# Reading a nanobody interface on a Cx9C domain protein, swap by swap

The starting design was a 120-residue nanobody modelled against the helices of an IMS import disulfide relay-system CHCH-CHCH-like Cx9C domain-containing protein from Phaffomycetaceae. All structures and effects here came from computational prediction, and none was confirmed by experiment.

Target sequence, possibly one domain of the protein: MSEILDQLLMEDIAKYCPQPFVQYHQCISQNHENPMNCLEKQQQLASCIKKDVPAFQKIMVQCNDIMIKYQTCLQSNLEKQSVCLPLLKDIRECASGCVDMHTTSMNELK

Starting nanobody: QVKLQQSGGGLVQPGGSLRLSCAASESIFNFYLMGWYRQAPGNQRELVATIVGSGYILYADSVKGRFTISRDNAKNTVYLQMNNLEPGDTAVYYCNLGRRGVFSDGEPYWGQGTQVTVSS

Numbering runs sequentially along each chain, without an antibody scheme.

The nanobody's CDR3 lay along the target's first helix, from Ser2 to Ile13, and also reached target Phe21, Tyr24, Ile28, Leu45 and Phe56. CDR2 covered target Met10, Glu11, Ala14, Lys15 and Phe21, while CDR1 touched Asp6, Gln7, Met10, Phe21 and His25. Framework residues met the target between Val22 and Gln30.

Each round made one swap in the nanobody and compared the result with the reference, meaning the best design up to that point.

## Round 1: Val52Ala

This CDR2 swap was expected to reduce affinity sharply and was dropped. Val52 had rested against target Met10, Ala14 and Phe21, whereas the alanine variant could not be placed reliably. Removing two methyl groups probably left this hydrophobic patch underfilled.

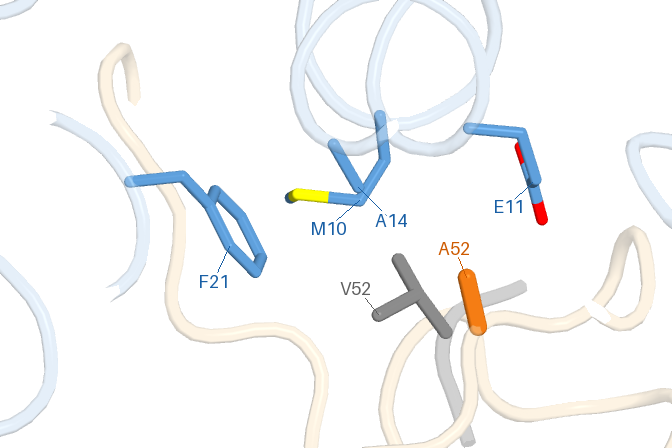
Val52Ala beside target Met10, Glu11, Ala14 and Phe21, with the old side chain gray, the new one orange and target residues blue. Each close-up shows one of several predicted models, with close polar atoms joined by dashes; the text goes by what most predictions agree on, which may be fewer bonds.

## Round 2: Phe103Met

Phe103Met, in CDR3, gave a far poorer predicted binder. Phenylalanine had contacted target Ser2, Leu5, Asp6, Leu9, Ile13 and Phe56, with its backbone hydrogen-bonded to Ser2 and Asp6. Methionine yielded no dependable binding geometry. It is hydrophobic too, but a flexible chain may be a weak substitute for a broad, rigid ring.

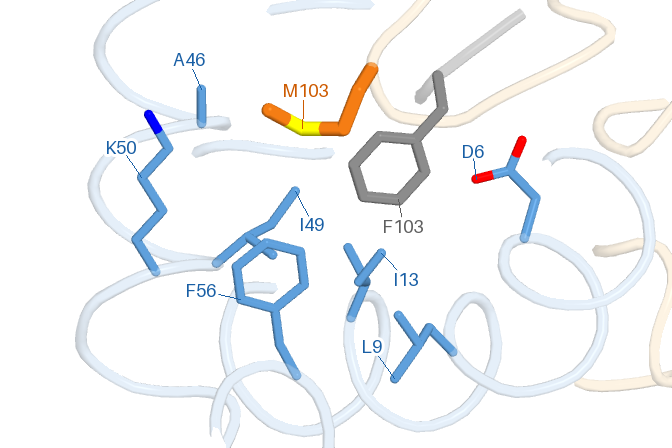
Phe103Met with target Asp6, Leu9, Ile13, Ile49 and Phe56.

## Round 3: Val102Ile

Isoleucine at this CDR3 position underperformed in silico, so valine stayed. Val102 had nestled among target Met10, Ile13, Phe21 and Leu45 while its backbone bonded to Asp6. The variant's placement was uncertain, but the result suggested a snug pocket with little room for another carbon.

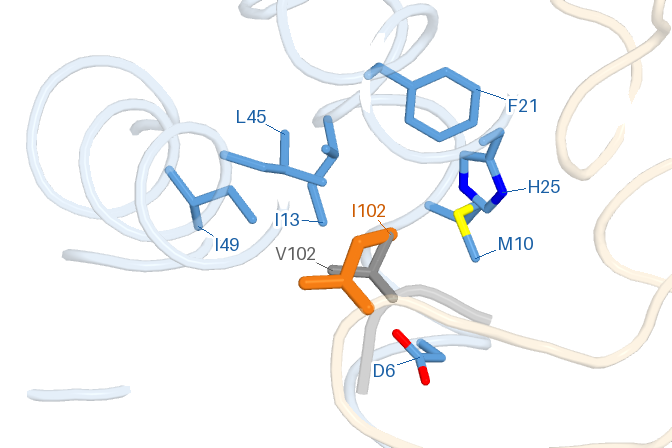
Val102Ile among target Met10, Ile13, Phe21 and Leu45.

## Round 4: Leu58Ile

Leu58Ile, in CDR2, was predicted to be tolerated, with no real gain, and was not kept. Leucine had touched target Phe21, and isoleucine reached both Phe21 and Val22. Nanobody Tyr56 also gained a backbone hydrogen bond to target Glu11. Either hydrophobic shape seemed to serve, and extra contacts did not automatically help.

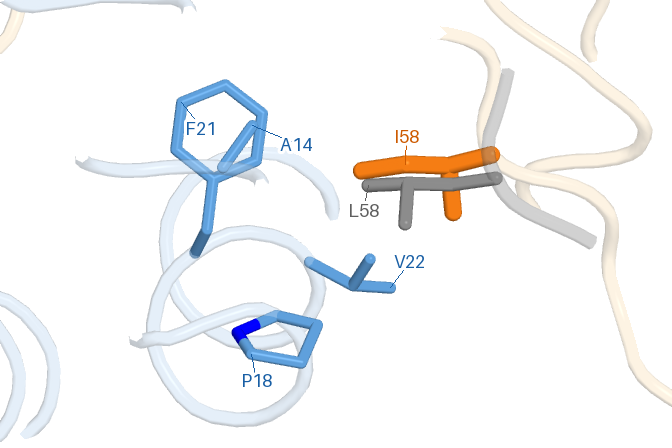
Leu58Ile near target Ala14, Pro18, Phe21 and Val22.

## Round 5: Ser104Ala

Alanine here in CDR3 was expected to reduce affinity and was discarded. Ser104 had touched target Ser2 and hydrogen-bonded to Asp6 through both backbone and side chain. The variant had no trustworthy docked position. Alanine lacks the hydroxyl, so losing that bond to the carboxylate was the likely cost.

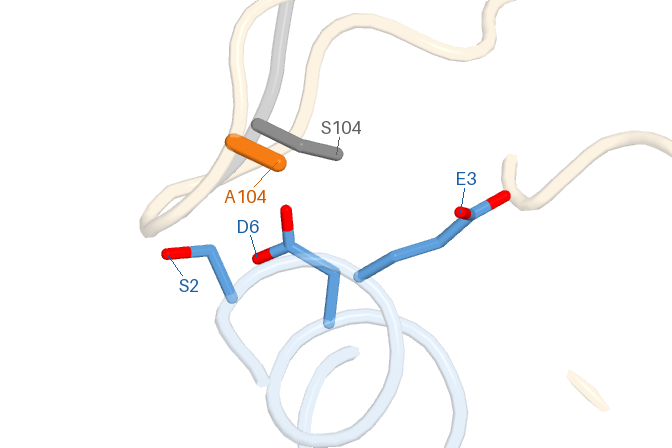
Ser104Ala beside target Ser2, Glu3 and Asp6.

## Round 6: Leu58Arg

Leu58Arg was predicted to be severely damaging. The leucine had leaned on target Phe21, and with arginine the complex could not be modelled with confidence. Since isoleucine had been acceptable, this spot apparently suited a compact hydrophobic group much better than a long, charged one.

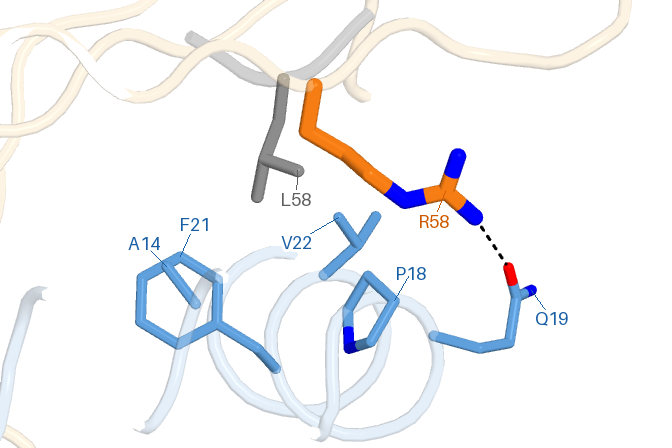
Leu58Arg near target Ala14, Pro18, Gln19, Phe21 and Val22.

## Round 7: Val102Lys

The lysine variant underperformed badly in silico, leaving the starting design as the reference. No convincing arrangement replaced valine's fit among target Met10, Ile13, Phe21 and Leu45. Isoleucine had already hinted at limited space, and lysine would add both length and a charge that is costly to bury.

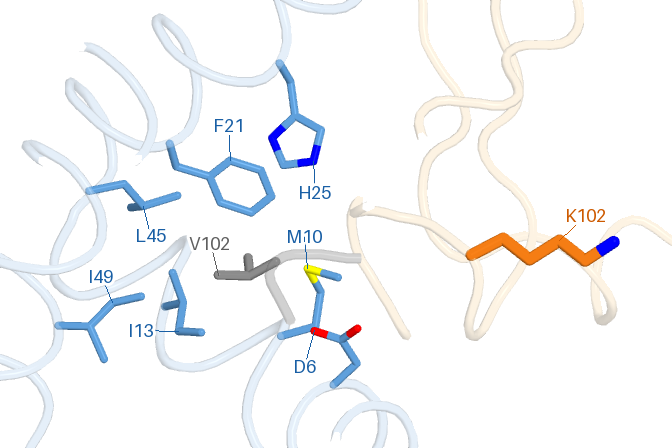
Val102Lys laid onto the earlier design's pose, with target Met10, Ile13, Phe21 and Leu45.

## Round 8: Met34Lys

This CDR1 swap produced a better predicted binder, which became the reference. Neither methionine nor lysine made consistent contact with the target. Elsewhere, nanobody Tyr37 gained a hydrogen bond to the backbone of target His25, and the backbone of nanobody Gly55 gained one to target Glu11.

The effect was presumably indirect, and the contacts did not reveal its cause. This position usually faces a nanobody's core, so folding with lysine there would be worth checking.

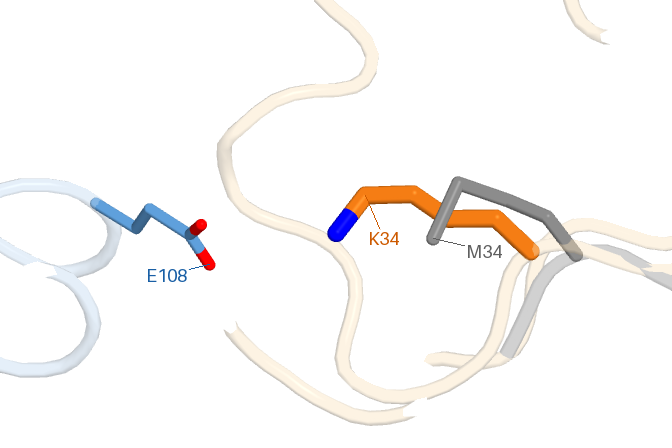
Met34Lys shown with target Glu108.

## Round 9: Gly53Tyr

Gly53Tyr, in CDR2, was expected to enhance affinity and was carried forward alongside Lys34. Glycine had only grazed target Glu11, whereas tyrosine lay against target Gln7, plausibly covering more of the helix.

The neighbours adjusted as well. Nanobody Ser54 traded a backbone bond to target Glu11 for packing against it, and nanobody Val102 picked up target Phe21. Nanobody Tyr32 and Val52 let go of target Gln7 and Ala14, respectively.

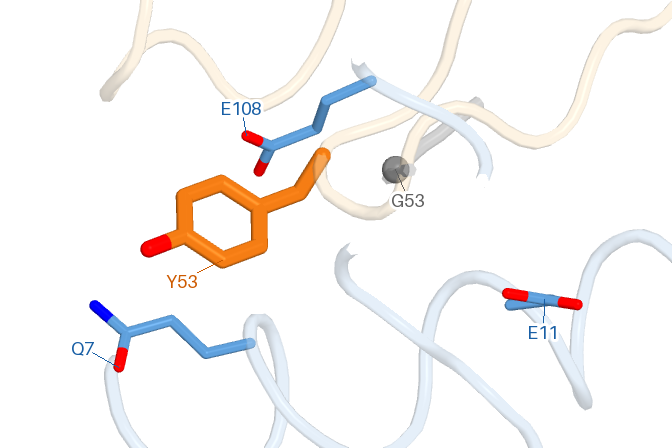
Gly53Tyr with target Gln7, Glu11 and Glu108.

## Round 10: Val52Ile

Predicted affinity was essentially unchanged by Val52Ile, and valine was retained. Isoleucine kept valine's contacts with target Met10 and Phe21 but not Glu11, and nanobody Gln44 lost touch with target Gln30. Taken with the alanine result, this suggested a site that needed some hydrophobic bulk but gained nothing from more.

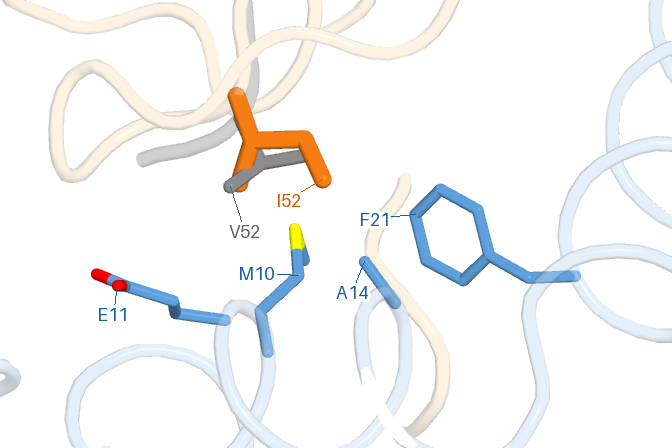
Val52Ile against target Met10, Glu11, Ala14 and Phe21.

## Round 11: Phe29Ala

Phe29Ala, in CDR1, performed about as well as the reference in silico and was not adopted. Neither residue engaged the target steadily, which probably explained why a whole ring could go with so little effect.

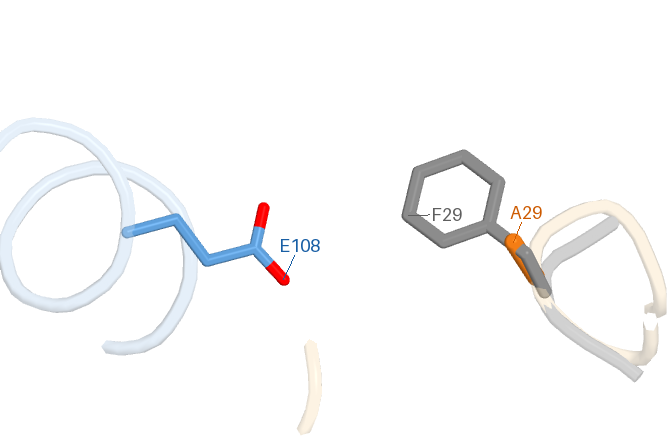
Phe29Ala shown with target Glu108.

## Round 12: Tyr53Asn

Asparagine made for a much poorer predicted binder, so tyrosine stayed. The ring's contact with target Gln7 disappeared, and asparagine found no stable partner. Farther away, nanobody Arg100 lost its hydrogen bond to target Tyr24. A short polar side chain apparently could not supply the ring's packing surface.

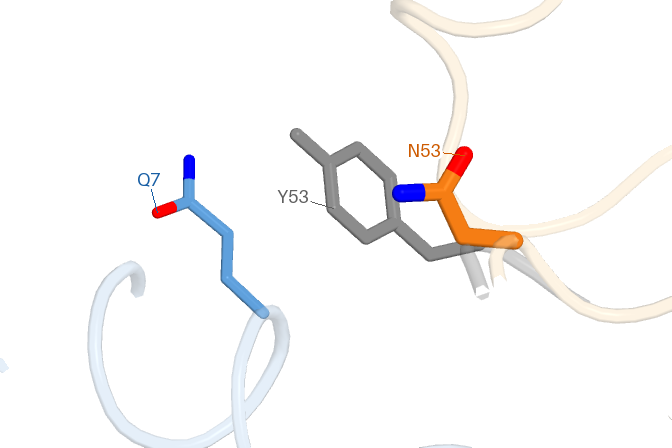
Tyr53Asn beside target Gln7.

## Round 13: Gly55Leu

This CDR2 swap was predicted to be highly damaging and was rejected. Glycine had just brushed target Thr104, while leucine pressed against target Glu11, Ala14 and Lys15, and the nanobody shifted position.

Nanobody Tyr56 gained target Pro18 and a bond to the Ala14 backbone, and nanobody Val102 gained target Met10. However, nanobody Tyr32, Tyr37 and Gln44 lost target Asp6, Ser29 and Gln30, respectively. Accommodating the leucine seemed to pull other parts of the interface apart.

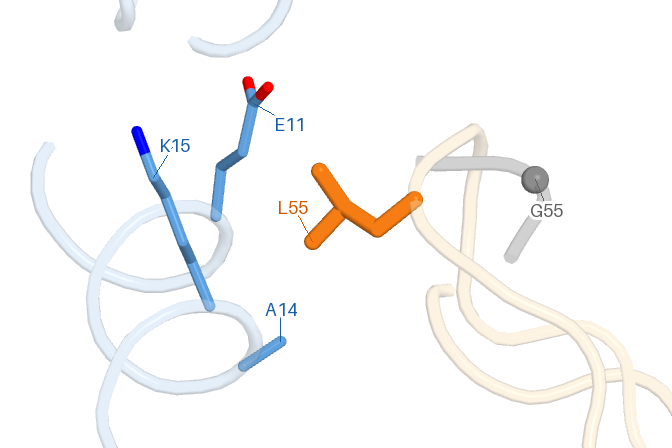
Gly55Leu with target Glu11, Ala14 and Lys15, the old binder laid onto the new pose.

## Round 14: Tyr53Thr

Threonine underperformed tyrosine by a wide margin in silico. It gave up target Gln7 and only skimmed target Leu109. Nanobody Val52 lost target Phe21, though nanobody Val102 gained target Met10. As with asparagine, the missing ring was a plausible cause, although that alone did not explain why both penalties exceeded the earlier gain over glycine.

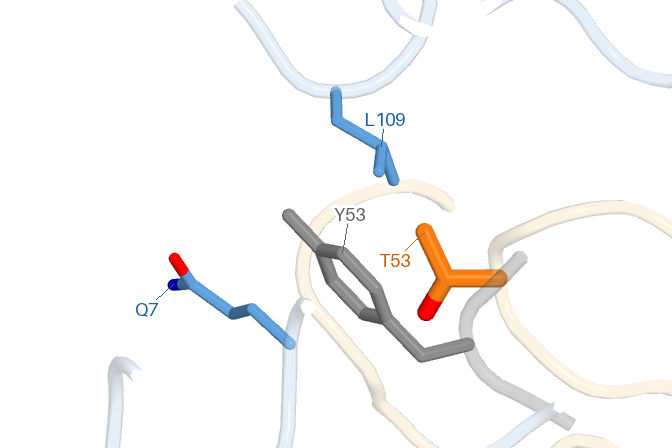
Tyr53Thr with target Gln7 and Leu109.

## Round 15: Tyr32Thr

A large drop in affinity was expected from this CDR1 swap, which was set aside. Tyrosine had packed against target Asp6 and Met10, but threonine hardly reached either. Nanobody Ser54 stopped packing on target Glu11 and nanobody Arg100 lost its bond to target Tyr24, while nanobody Val102 gained target Met10. Threonine was probably too short to span the gap.

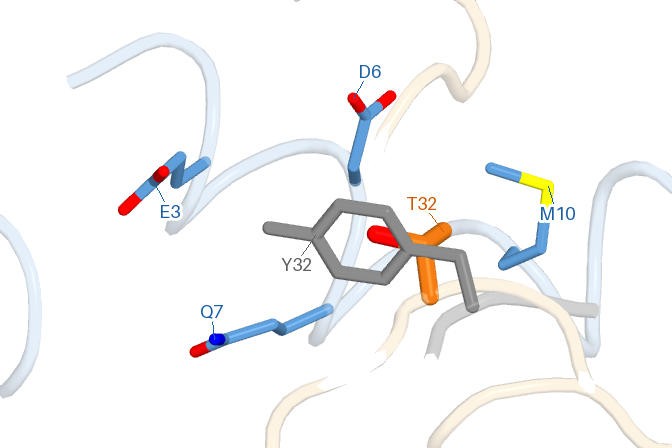
Tyr32Thr facing target Glu3, Asp6, Gln7 and Met10.

## Round 16: Ser54Arg

Ser54Arg, in CDR2, was predicted to be advantageous and joined Lys34 and Tyr53 in the reference. Serine had used its side chain to hydrogen-bond to target Glu11 and had also packed against it. Arginine bonded to Glu11 through its backbone instead, as did neighbouring Gly55. Nanobody Val52 regained target Ala14, and nanobody Tyr53 reached target Met10.

A positive charge could suit this acidic target surface, but no salt bridge appeared. A better-seated loop was the more direct inference.

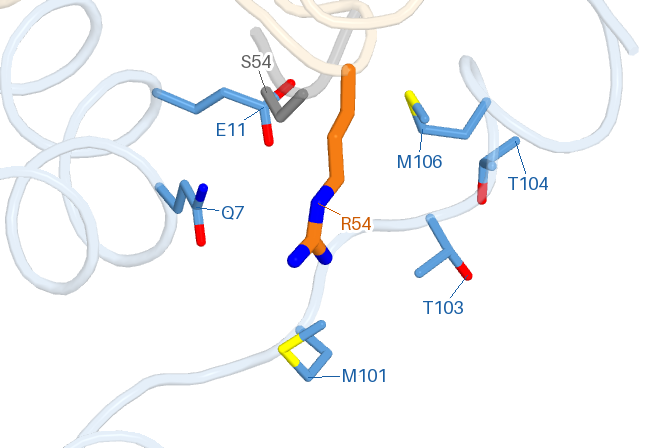
Ser54Arg with target Gln7, Glu11, Met101, Thr103, Thr104 and Met106.

## Round 17: Phe103Glu

Glutamate was expected to reduce affinity drastically, and phenylalanine remained. The ring had been seated against target Ser2, Leu5, Asp6, Ile13 and Phe56, and the variant settled into no reliable complex. Beyond removing the ring, as methionine had, glutamate would put a negative charge in a largely hydrophobic site beside target Asp6.

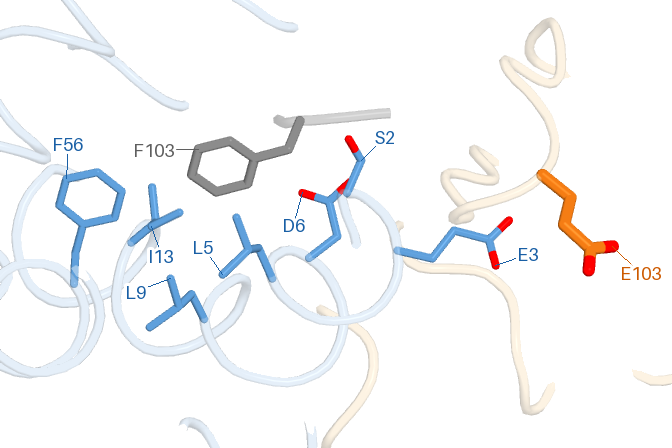
Phe103Glu laid onto the earlier design's pose, with target Leu5, Asp6, Leu9, Ile13 and Phe56.

## Round 18: Tyr32Phe

Tyr32Phe was predicted to be neutral and was not taken forward. Both rings contacted target Asp6, Gln7 and Met10. Nearby, nanobody Leu33 gained target Met10 as nanobody Tyr53 lost it. Set against the threonine result, this pointed to the ring as the useful part and the hydroxyl as dispensable.

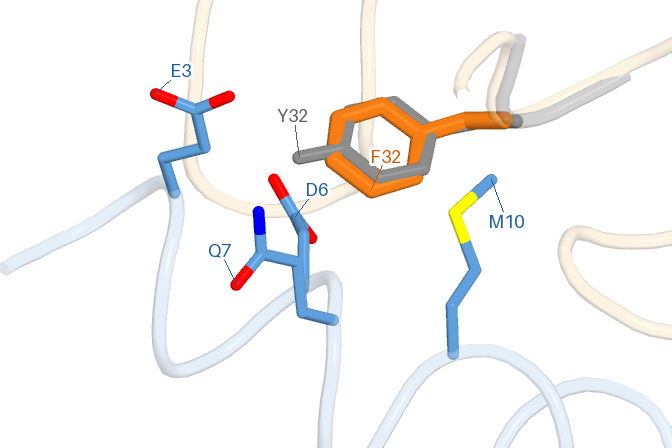
Tyr32Phe facing target Glu3, Asp6, Gln7 and Met10.

## Round 19: Tyr56Phe

This CDR2 variant was neither a better nor a poorer predicted binder, so the reference stood. Phenylalanine preserved tyrosine's packing on target Glu11, Ala14 and Lys15. The hydrogen bond to Glu11 also survived, since it came from the backbone and needed no hydroxyl.

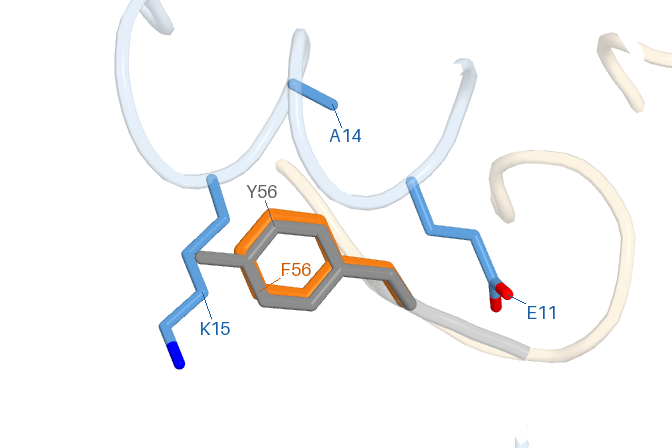
Tyr56Phe against target Glu11, Ala14 and Lys15.

## The best design

The best design carried Met34Lys, Gly53Tyr and Ser54Arg. It far outperformed the starting nanobody in silico, and its interface was modelled with confidence.

Final nanobody: QVKLQQSGGGLVQPGGSLRLSCAASESIFNFYLKGWYRQAPGNQRELVATIVYRGYILYADSVKGRFTISRDNAKNTVYLQMNNLEPGDTAVYYCNLGRRGVFSDGEPYWGQGTQVTVSS

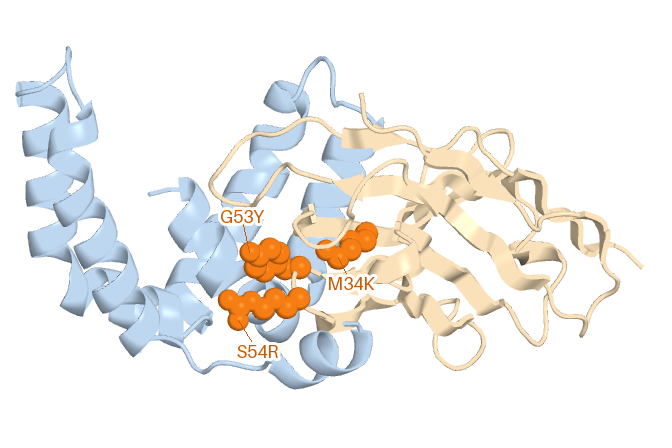
The whole final complex, with the target pale blue, the nanobody pale orange and side chains that differ from the start as orange spheres.

## What this target wants from a binder

The predictions favored a closely fitted CDR3. That meant phenylalanine at nanobody position 103 against target Leu5, Ile13 and Phe56, valine at 102 among target Met10, Ile13, Phe21 and Leu45, and serine at 104 bonding to target Asp6.

Around it, they favored aromatic rings at nanobody positions 32 and 53, covering target Asp6, Gln7 and Met10, and either aromatic tested at 56. Medium-sized hydrophobic residues suited 52 and 58, next to target Phe21. Target Glu11 was held by the backbone of nanobody residues 54 to 56, with arginine preferred at 54 and glycine at 55. Lysine at 34 helped without steady contact, while the framework's contacts with target Val22 through Gln30 went untested.

The predictions disfavored charges at the hydrophobic positions 58, 102 and 103, small replacements at 32, 52 and 53, loss of the hydroxyl at 104, and added bulk at 55 or 102. Even isoleucine at 102 and methionine at 103 fell short, so those sites appeared to need a particular shape as well as hydrophobicity.